Minibinder design against a DUF6706 family protein from Flavicella

Target sequence: MTNKQVIQAKAAFQSLPSATIDKAFIDRSLDETVNYESSYLKHIELITADLYVEVMTSPDFKEGGLSVTYDRSVYKNLAIQIYTKYEDDKLSDLMGFSDGIEDATELW

Starting binder: SNDEKEIVILKKEILETIEQTIELISKANLSDEAKNRIYKTLAEKQERVRKQESVEELIMWKLMARVSRFLVKIMLKRQ

Folding the sequences together gives this model.
């Protein structure tokens, strides 16, 4: 199973253009055509988080599945957990903190 | 709840995370007035944590405290 197939298997990403997935692999410097190995786990999780952000921000997001409803806050929370785990700089962009240390201390 | 041991562990982890955030703020390039406002806010959060008995709330607060600490770290590096 290739790295791309691992990502594409997730139901959350079924509505995303293939090019969006391809770009996420480029952005994280992981070859999407190589077979998955456990050594790629960090890269795969970060790509997953980046794509959760794409799903939650897509103006064309469809909730048309009869048995499944996607909640934007669920995708945001999943991305937050991953970015926090790996201390990834995209956490600040996701949380909307561009310049406020005091704002970061008041999140909760 | 029967998870009293989990509550103790969660509180300890959150309080340690807040203490680490306080240490980061002490080194920030902020006015003394801004630092003192933040210390007051963080001290109030510490007291809220000490009083919280809900495992579900403490789990959420643990995540948010870690997010907050990391965002402060990022912003300090950008100074």
């Amino acid at each position: 199973m290739t790295n791309k197939q691992v990502i594409q298997a997730k139901a959350a990403f079924q509505s995303l253009p293939s090019a969006t997935i391809d770009k996420a692999f480029i952005d994280r410097s992981l070859d999407e055509t190589v077979n998955y190995e456990s050594s790629y786990l960090k890269h795969i999780e970060l790509i997953t988080a980046d794509l959760y952000v794409e799903v939650m921000t897509s103006p064309d997001f469809k909730e048309g599945g009869l048995s499944v409803t996607y909640d934007r806050s669920v995708y945001k929370n999943l991305a937050i957990q991953i970015y926090t785990k790996y201390e990834d700089d995209k956490l600040s962009d996701l949380m909307g903190f561009s310049d406020g240390i005091e704002d970061a201390t008041e999140l909760w | 709840s029967n998870d009293e041991k989990e509550i103790v562990i969660l509180k300890k982890e959150i309080l340690e995370t807040i203490e680490q955030t306080i240490e980061l703020i002490s080194k920030a390039n902020l006015s003394d007035e801004a630092k003192n406002r933040i210390y007051k806010t963080l001290a109030e959060k510490q007291e809220r944590v000490r009083k919280q008995e809900s495992v579900e709330e403490l789990i959420m607060w643990k995540l948010m405290a870690r997010v907050s600490r990391f965002l402060v770290k990022i912003m300090l590096k950008r100074q």

All structures and binding outcomes here are computed predictions, and none has been tested by experiment.

1. The first variant replaced A to V at position 65, V to H at position 67 and M to Y at position 75, and the predicted consequence was weaker binding. In the starting baseline, these residues of the binder's third helix had rested on the target: A65 on W108, V67 on T84 and L91, and M75 on F97, G100 and I101. The variant could not be placed reliably. Larger side chains may have crowded the interface, but no single replacement could be blamed.

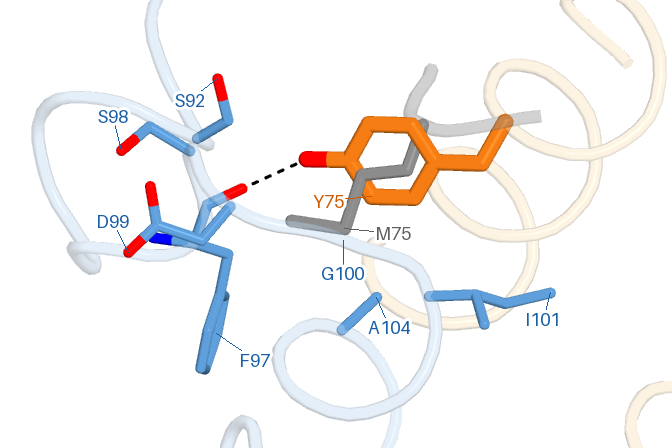
M to Y at binder position 75 near target F97, G100 and I101, with the old side chain gray, the new one orange and target residues blue. Dashes in these pictures mark polar contacts in a single prediction; some don't hold up in repeat predictions, and the text doesn't count them.

2. With A to K at position 34, the binder's hold on the target was expected to stay about the same. Neither side chain made a lasting contact from this site in the second helix, so the added charge apparently had no partner. The baseline was kept.

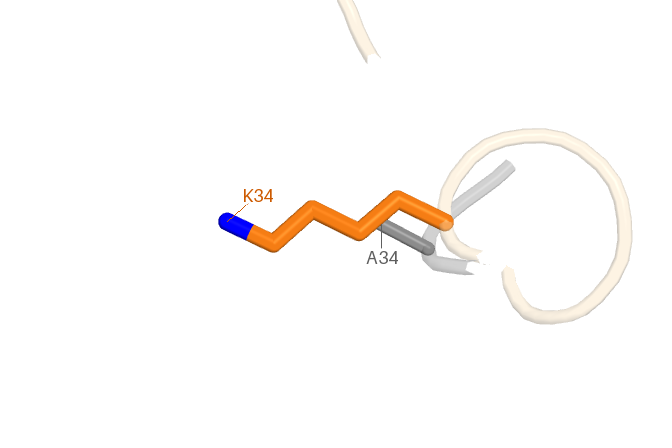
A to K at binder position 34, with no target residue near enough to be drawn.

3. Relative to the baseline, a variant with A to L at position 65, F to R at position 70 and M to V at position 75 was predicted to bind worse. No dependable complex emerged, and it was dropped. The binder's F70 had lain against target E87, D88 and L91. Arginine might seem suited to those acids, but it gave up the ring's flat nonpolar surface, while leucine added bulk beside target W108. Any of the replacements could have been responsible.

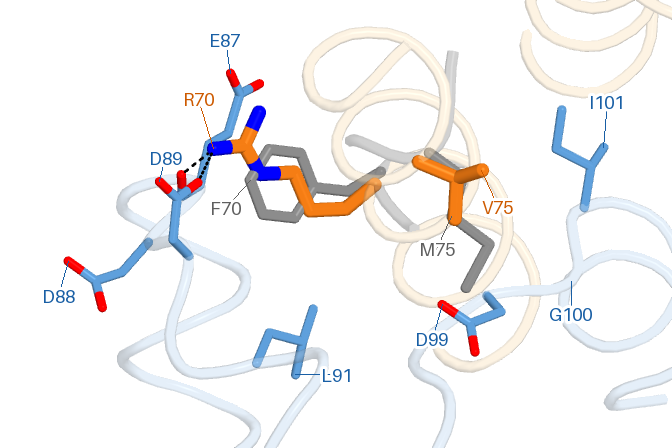
F to R at binder position 70 and M to V at position 75, with target E87, D88, L91 and I101.

4. Replacing K to R at position 77 left predicted binding essentially unchanged. The lysine, late in the third helix, had no stable partner, whereas arginine formed a salt bridge with target D89. Exposed charge pairs compete with water, which may explain why the bridge brought no clear benefit here. It was not adopted.

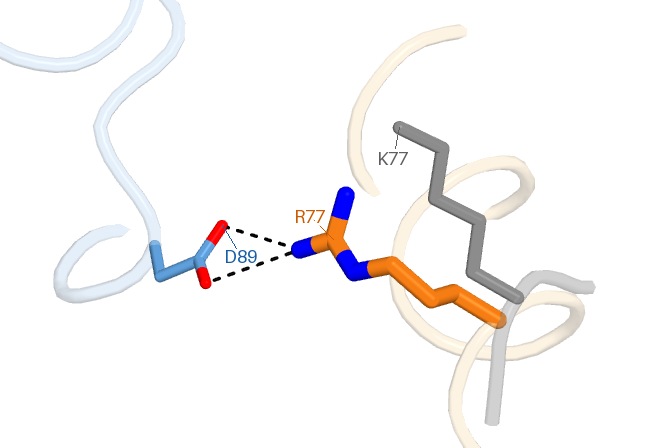
K to R at binder position 77, beside target D89.

5. With K to E at position 5, I to P at position 25 and V to A at position 67, the modelled hold tightened, and this variant became the baseline. Position 5 stayed clear of the target, and proline lost the isoleucine's faint contact with target I101 and T105. Where valine had pressed on target T84 and L91, alanine only grazed them and L107. Binder S68 gained contact with target L107, and binder L42 took over from I38 against target T105. A smaller residue at 67 may have let the helix settle differently, though its effect was not isolated.

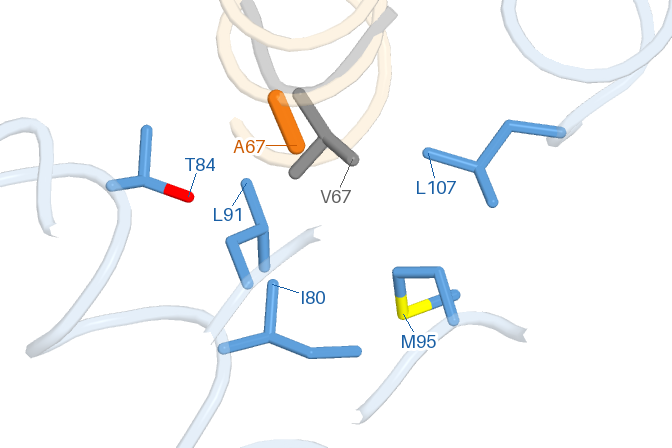
V to A at binder position 67, among target T84, L91 and L107.

6. Compared with the new baseline, S to V at position 68 was predicted to bind worse, and it was discarded. The serine, in the third helix, had hydrogen-bonded to the backbone of target A104 and touched L107. Valine has no hydroxyl for that bond and branches close to the backbone. The variant had no reliable bound arrangement, suggesting that the site needed a small polar side chain.

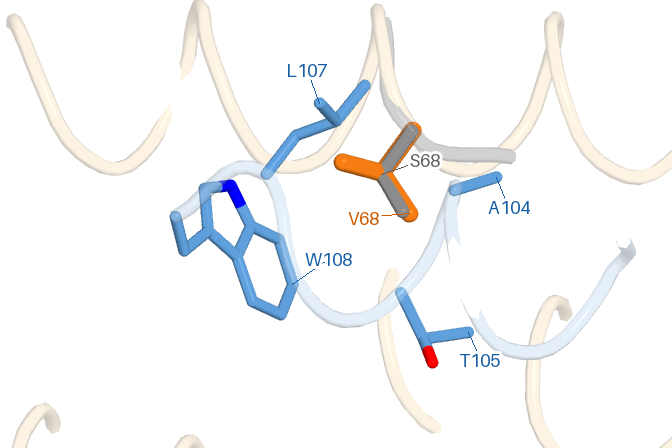
S to V at binder position 68, near target A104, T105 and L107.

7. A to K at position 34, made this time on the updated baseline, preserved predicted binding. Unlike alanine, the lysine brushed target E102, but it formed no salt bridge. Binder L30 also met target I101. Neither contact brought a clear advantage, and the baseline stood.

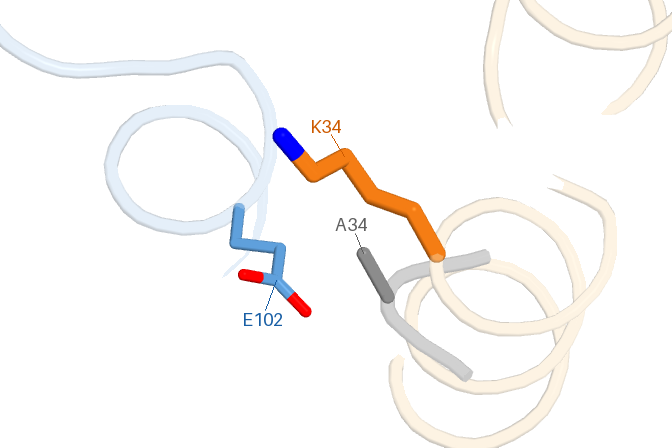
A to K at binder position 34, near target E102.

8. Given S to N at position 54, F to L at position 70 and M to A at position 75, the hold was expected to remain much as it was. Position 54, in a binder loop, stayed off the interface. Leucine at 70 kept target E87 and L91 but lost D88. Alanine at 75 touched target F97, D99 and I101, where methionine had touched G100 and I101, and binder L30 again reached target I101. The long methionine seemed dispensable, although gains and losses could have cancelled. Nothing was carried forward.

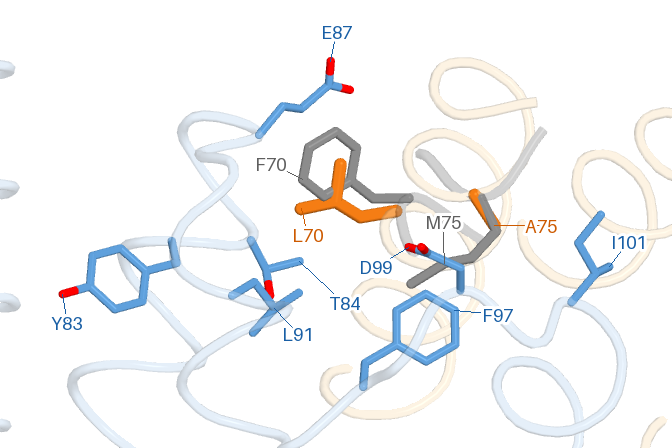
F to L at binder position 70 and M to A at position 75, with target E87, L91, F97, D99 and I101.

9. Against the baseline, S to V at position 68 together with M to R at position 75 was predicted to bind far worse. The complex could not be modelled with confidence, and the variant was rejected. Valine again removed the hydroxyl that bonded to target A104. Because the drop exceeded that for valine alone, arginine probably added harm, perhaps by forcing a long charged side chain against target G100 and I101.

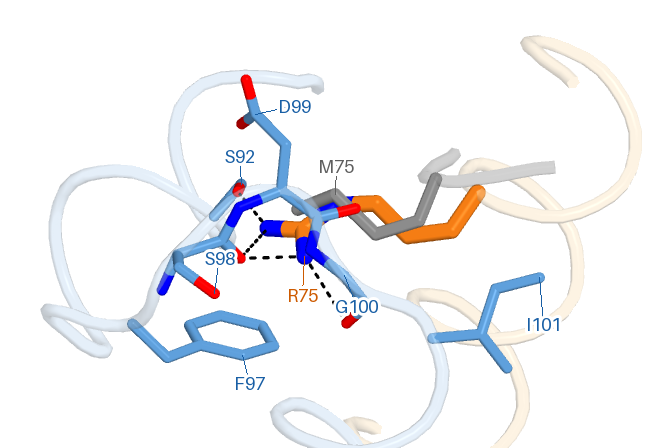
M to R at binder position 75, near target F97, D99, G100 and I101.

10. The predicted result of K to R at position 77 on this baseline was little change in binding. Arginine again bridged to target D89, which lysine had not engaged, and binder L30 contacted target I101. The bridge was reproducible, but the replacement was again left out.

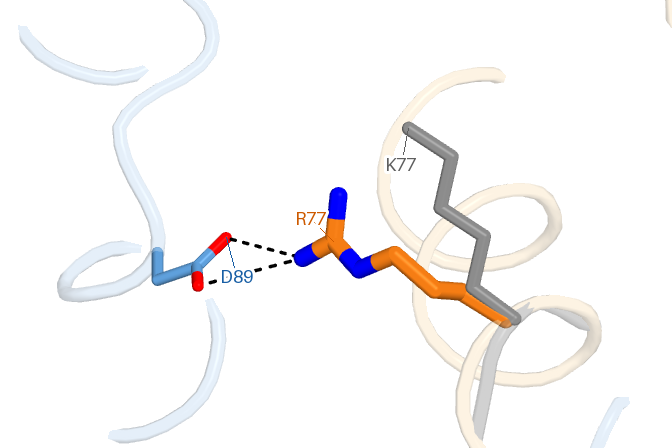
K to R at binder position 77, with target D89.

11. With L to I at position 71, the hold was predicted to loosen, so leucine stayed. It had nestled against L91 and S92 in a target helix, and the isoleucine variant found no convincing placement. The two residues are equally large and similarly hydrophobic, which pointed to shape. Isoleucine branches nearer the backbone and is also somewhat less favorable in a helix.

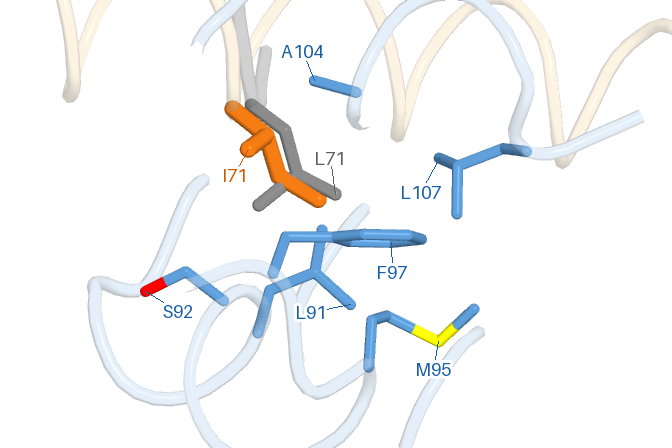
L to I at binder position 71, among target L91, S92, M95 and F97.

12. Relative to the baseline, M to G at position 75 was predicted to bind better, and it was carried forward. Methionine had leaned on target G100 and I101, while glycine only skimmed D99 and I101. Binder L30 met target I101, but it had also done so in variants that brought no gain. Glycine usually destabilizes a helix, so a plausible reading was that clearing room for this stretch of the target outweighed that cost.

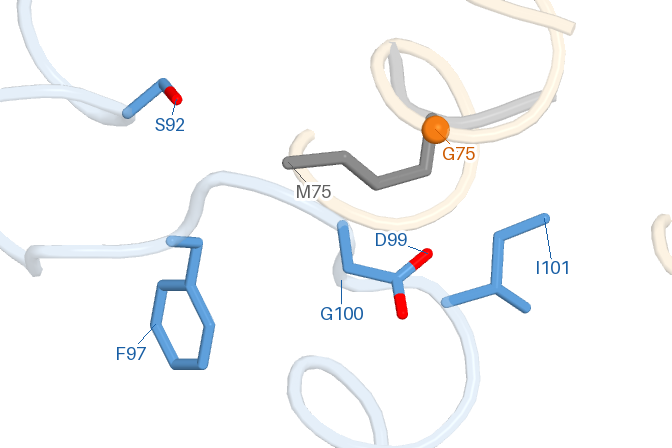
M to G at binder position 75, facing target D99, G100 and I101.

13. K to R at position 77, now alongside G75, strengthened predicted binding and joined the baseline. Arginine made the same salt bridge to target D89 that lysine lacked, and this time binder I74 also settled against target F97. Since the bridge had not helped earlier, its value seemed to depend on context. Removing the nearby methionine may have let this end of the helix fit better.

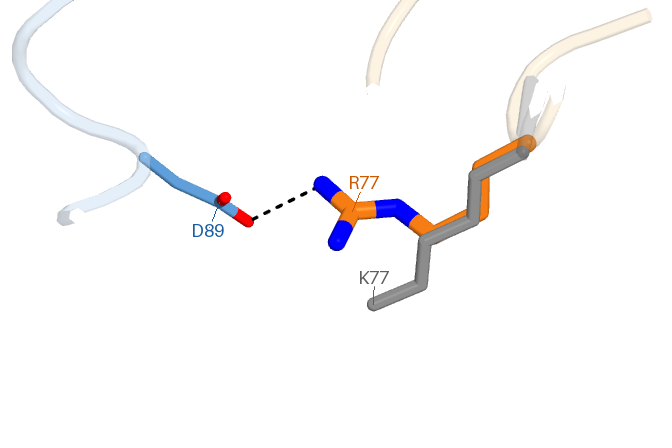
K to R at binder position 77, next to target D89.

14. With M to V at position 64, S to Q at position 68 and L to M at position 76, the modelled hold loosened sharply, and the baseline was retained. Position 64 still touched target L107 and W108, and position 76 still touched I101. Glutamine hydrogen-bonded to the backbone of target A104 and T105 and to W108, and binder R48 bonded to the W108 backbone. However, packing was lost between binder and target at Q68 with L107, A65 with W108, L71 with M95 and R37 with E102. The extra hydrogen bonds evidently did not compensate. The longer glutamine may have disturbed a close fit, but the other replacements could have contributed.

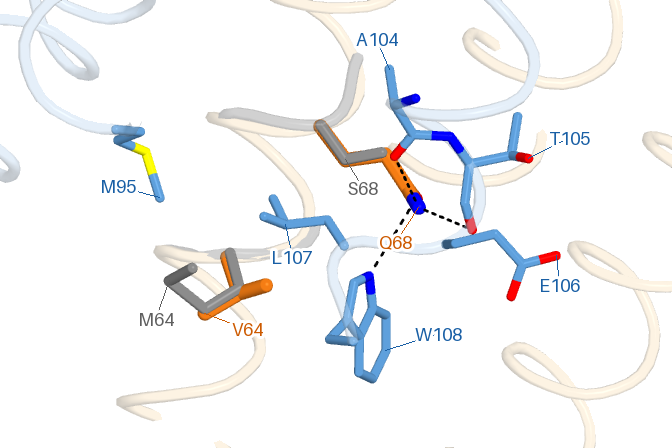
S to Q at binder position 68 and M to V at position 64, with target A104, T105, L107 and W108.

15. Next to the baseline, I to R at position 74 with R to K at position 78 was expected to bind worse, and neither was kept. Arginine at 74 traded nonpolar contact with target F97 for salt bridges to D89 and D99 and contact with S92. Lysine at 78 only grazed target D99, losing the arginine's salt bridge there and its hydrogen bond to S92. Binder L63 also left target T84, and binder F70 left target D89. The new charge pairs apparently could not make up for these losses.

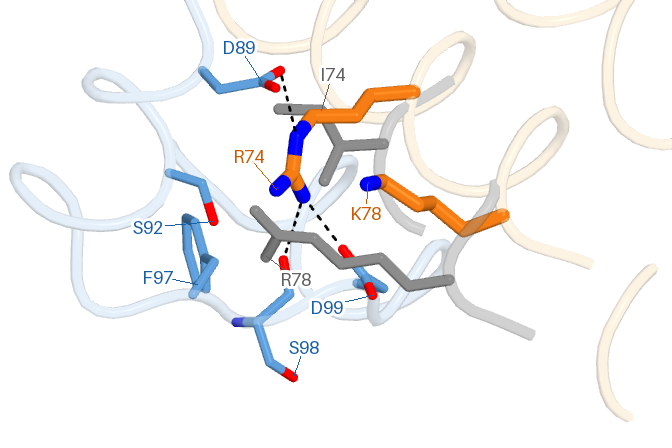
I to R at binder position 74 and R to K at position 78, with target D89, S92, F97 and D99.

16. Replacing L to W at position 63, S to L at position 68 and V to W at position 72 greatly weakened predicted binding. Binder L63 had covered target I80, Q81 and T84, S68 had bonded to target A104, and V72 had rested on target I101. The variant yielded no trustworthy complex and was set aside. Every replacement added bulk to the third helix's binding face, and leucine also removed the hydroxyl, so overcrowding was a likely cause that could not be assigned to one site.

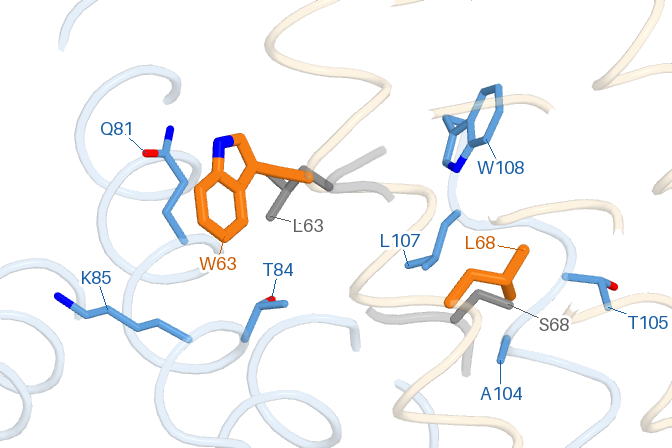
L to W at binder position 63 and S to L at position 68, with target Q81, T84, A104 and L107.

17. With P to I at position 25 and M to N at position 60, the hold was predicted to tighten, giving a new baseline. The restored isoleucine lightly touched target I101 and T105, while neither residue at 60 engaged the target. Binder I14 gained contact with target W108, and binder Q79 with target I101. Binder R37 and L42 lost packing against target E102 and T105 respectively, and binder R78 lost its bond to target S92. These mixed changes did not clearly explain the gain. Removing a proline may have steadied the first helix, but that replacement was not tested alone.

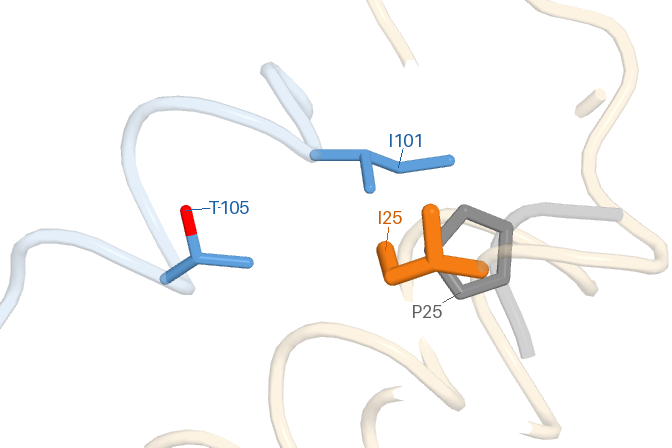
P to I at binder position 25, near target I101 and T105.

18. Relative to that baseline, V to T at position 49 with F to L at position 70 was predicted to bind worse, and it was not adopted. Valine in the second helix had packed against target W108, which the more polar threonine hardly reached. Leucine kept target E87 and L91 but lost D88 and D89. Binder I74 shifted from target F97 to D89 and S92, and binder R78 regained its bond to target S92. Leucine at 70 had been tolerated in variant 8, which cast some suspicion on threonine, though the surrounding sequence had since changed.

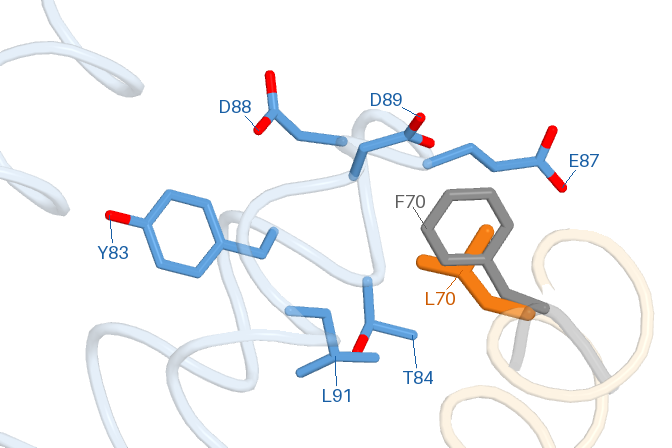
F to L at binder position 70, near target E87, D88, D89 and L91.

The best design was variant 17, predicted to bind far better than the start and with a confidently modelled interface. It carried K to E at position 5, M to N at position 60, V to A at position 67, M to G at position 75 and K to R at position 77.

Final binder: SNDEEEIVILKKEILETIEQTIELISKANLSDEAKNRIYKTLAEKQERVRKQESVEELINWKLMARASRFLVKIGLRRQ

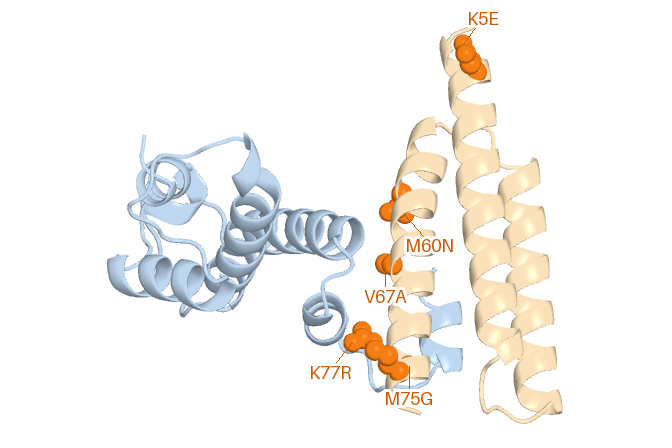
The final complex, with the target pale blue, the binder pale orange and the side chains that differ from the start as orange spheres.

The predictions favored a largely nonpolar pocket for the target's terminal W108, built from binder I14, I18, V49, W61, M64 and A65, with K45 hydrogen-bonding to the tryptophan's backbone. Along the third helix, they favored a small hydroxyl at 68 for the backbone of target A104, and leucine at 71 against target L91, S92, M95 and F97. The best design also kept moderately sized hydrophobic residues at 63 for target I80, Q81 and T84, at 72 and 76 for target I101, and at 74 for target F97, with phenylalanine at 70 over target E87 to L91. Glycine was preferred at 75, and alanine at 67 had less direct support.

Basic binder residues met the target's acids: R37 with E102, K73 with E87, R78 with D99 and R77 with D89, the last helping only once G75 was present. The predictions argued against any of the tested substitutes for serine at 68, and against isoleucine at 71. On the weaker evidence of combined replacements, they also discouraged adding bulk at 63, 65, 67, 72 or 75, and trading nonpolar contact with target F97 or W108 for polar groups.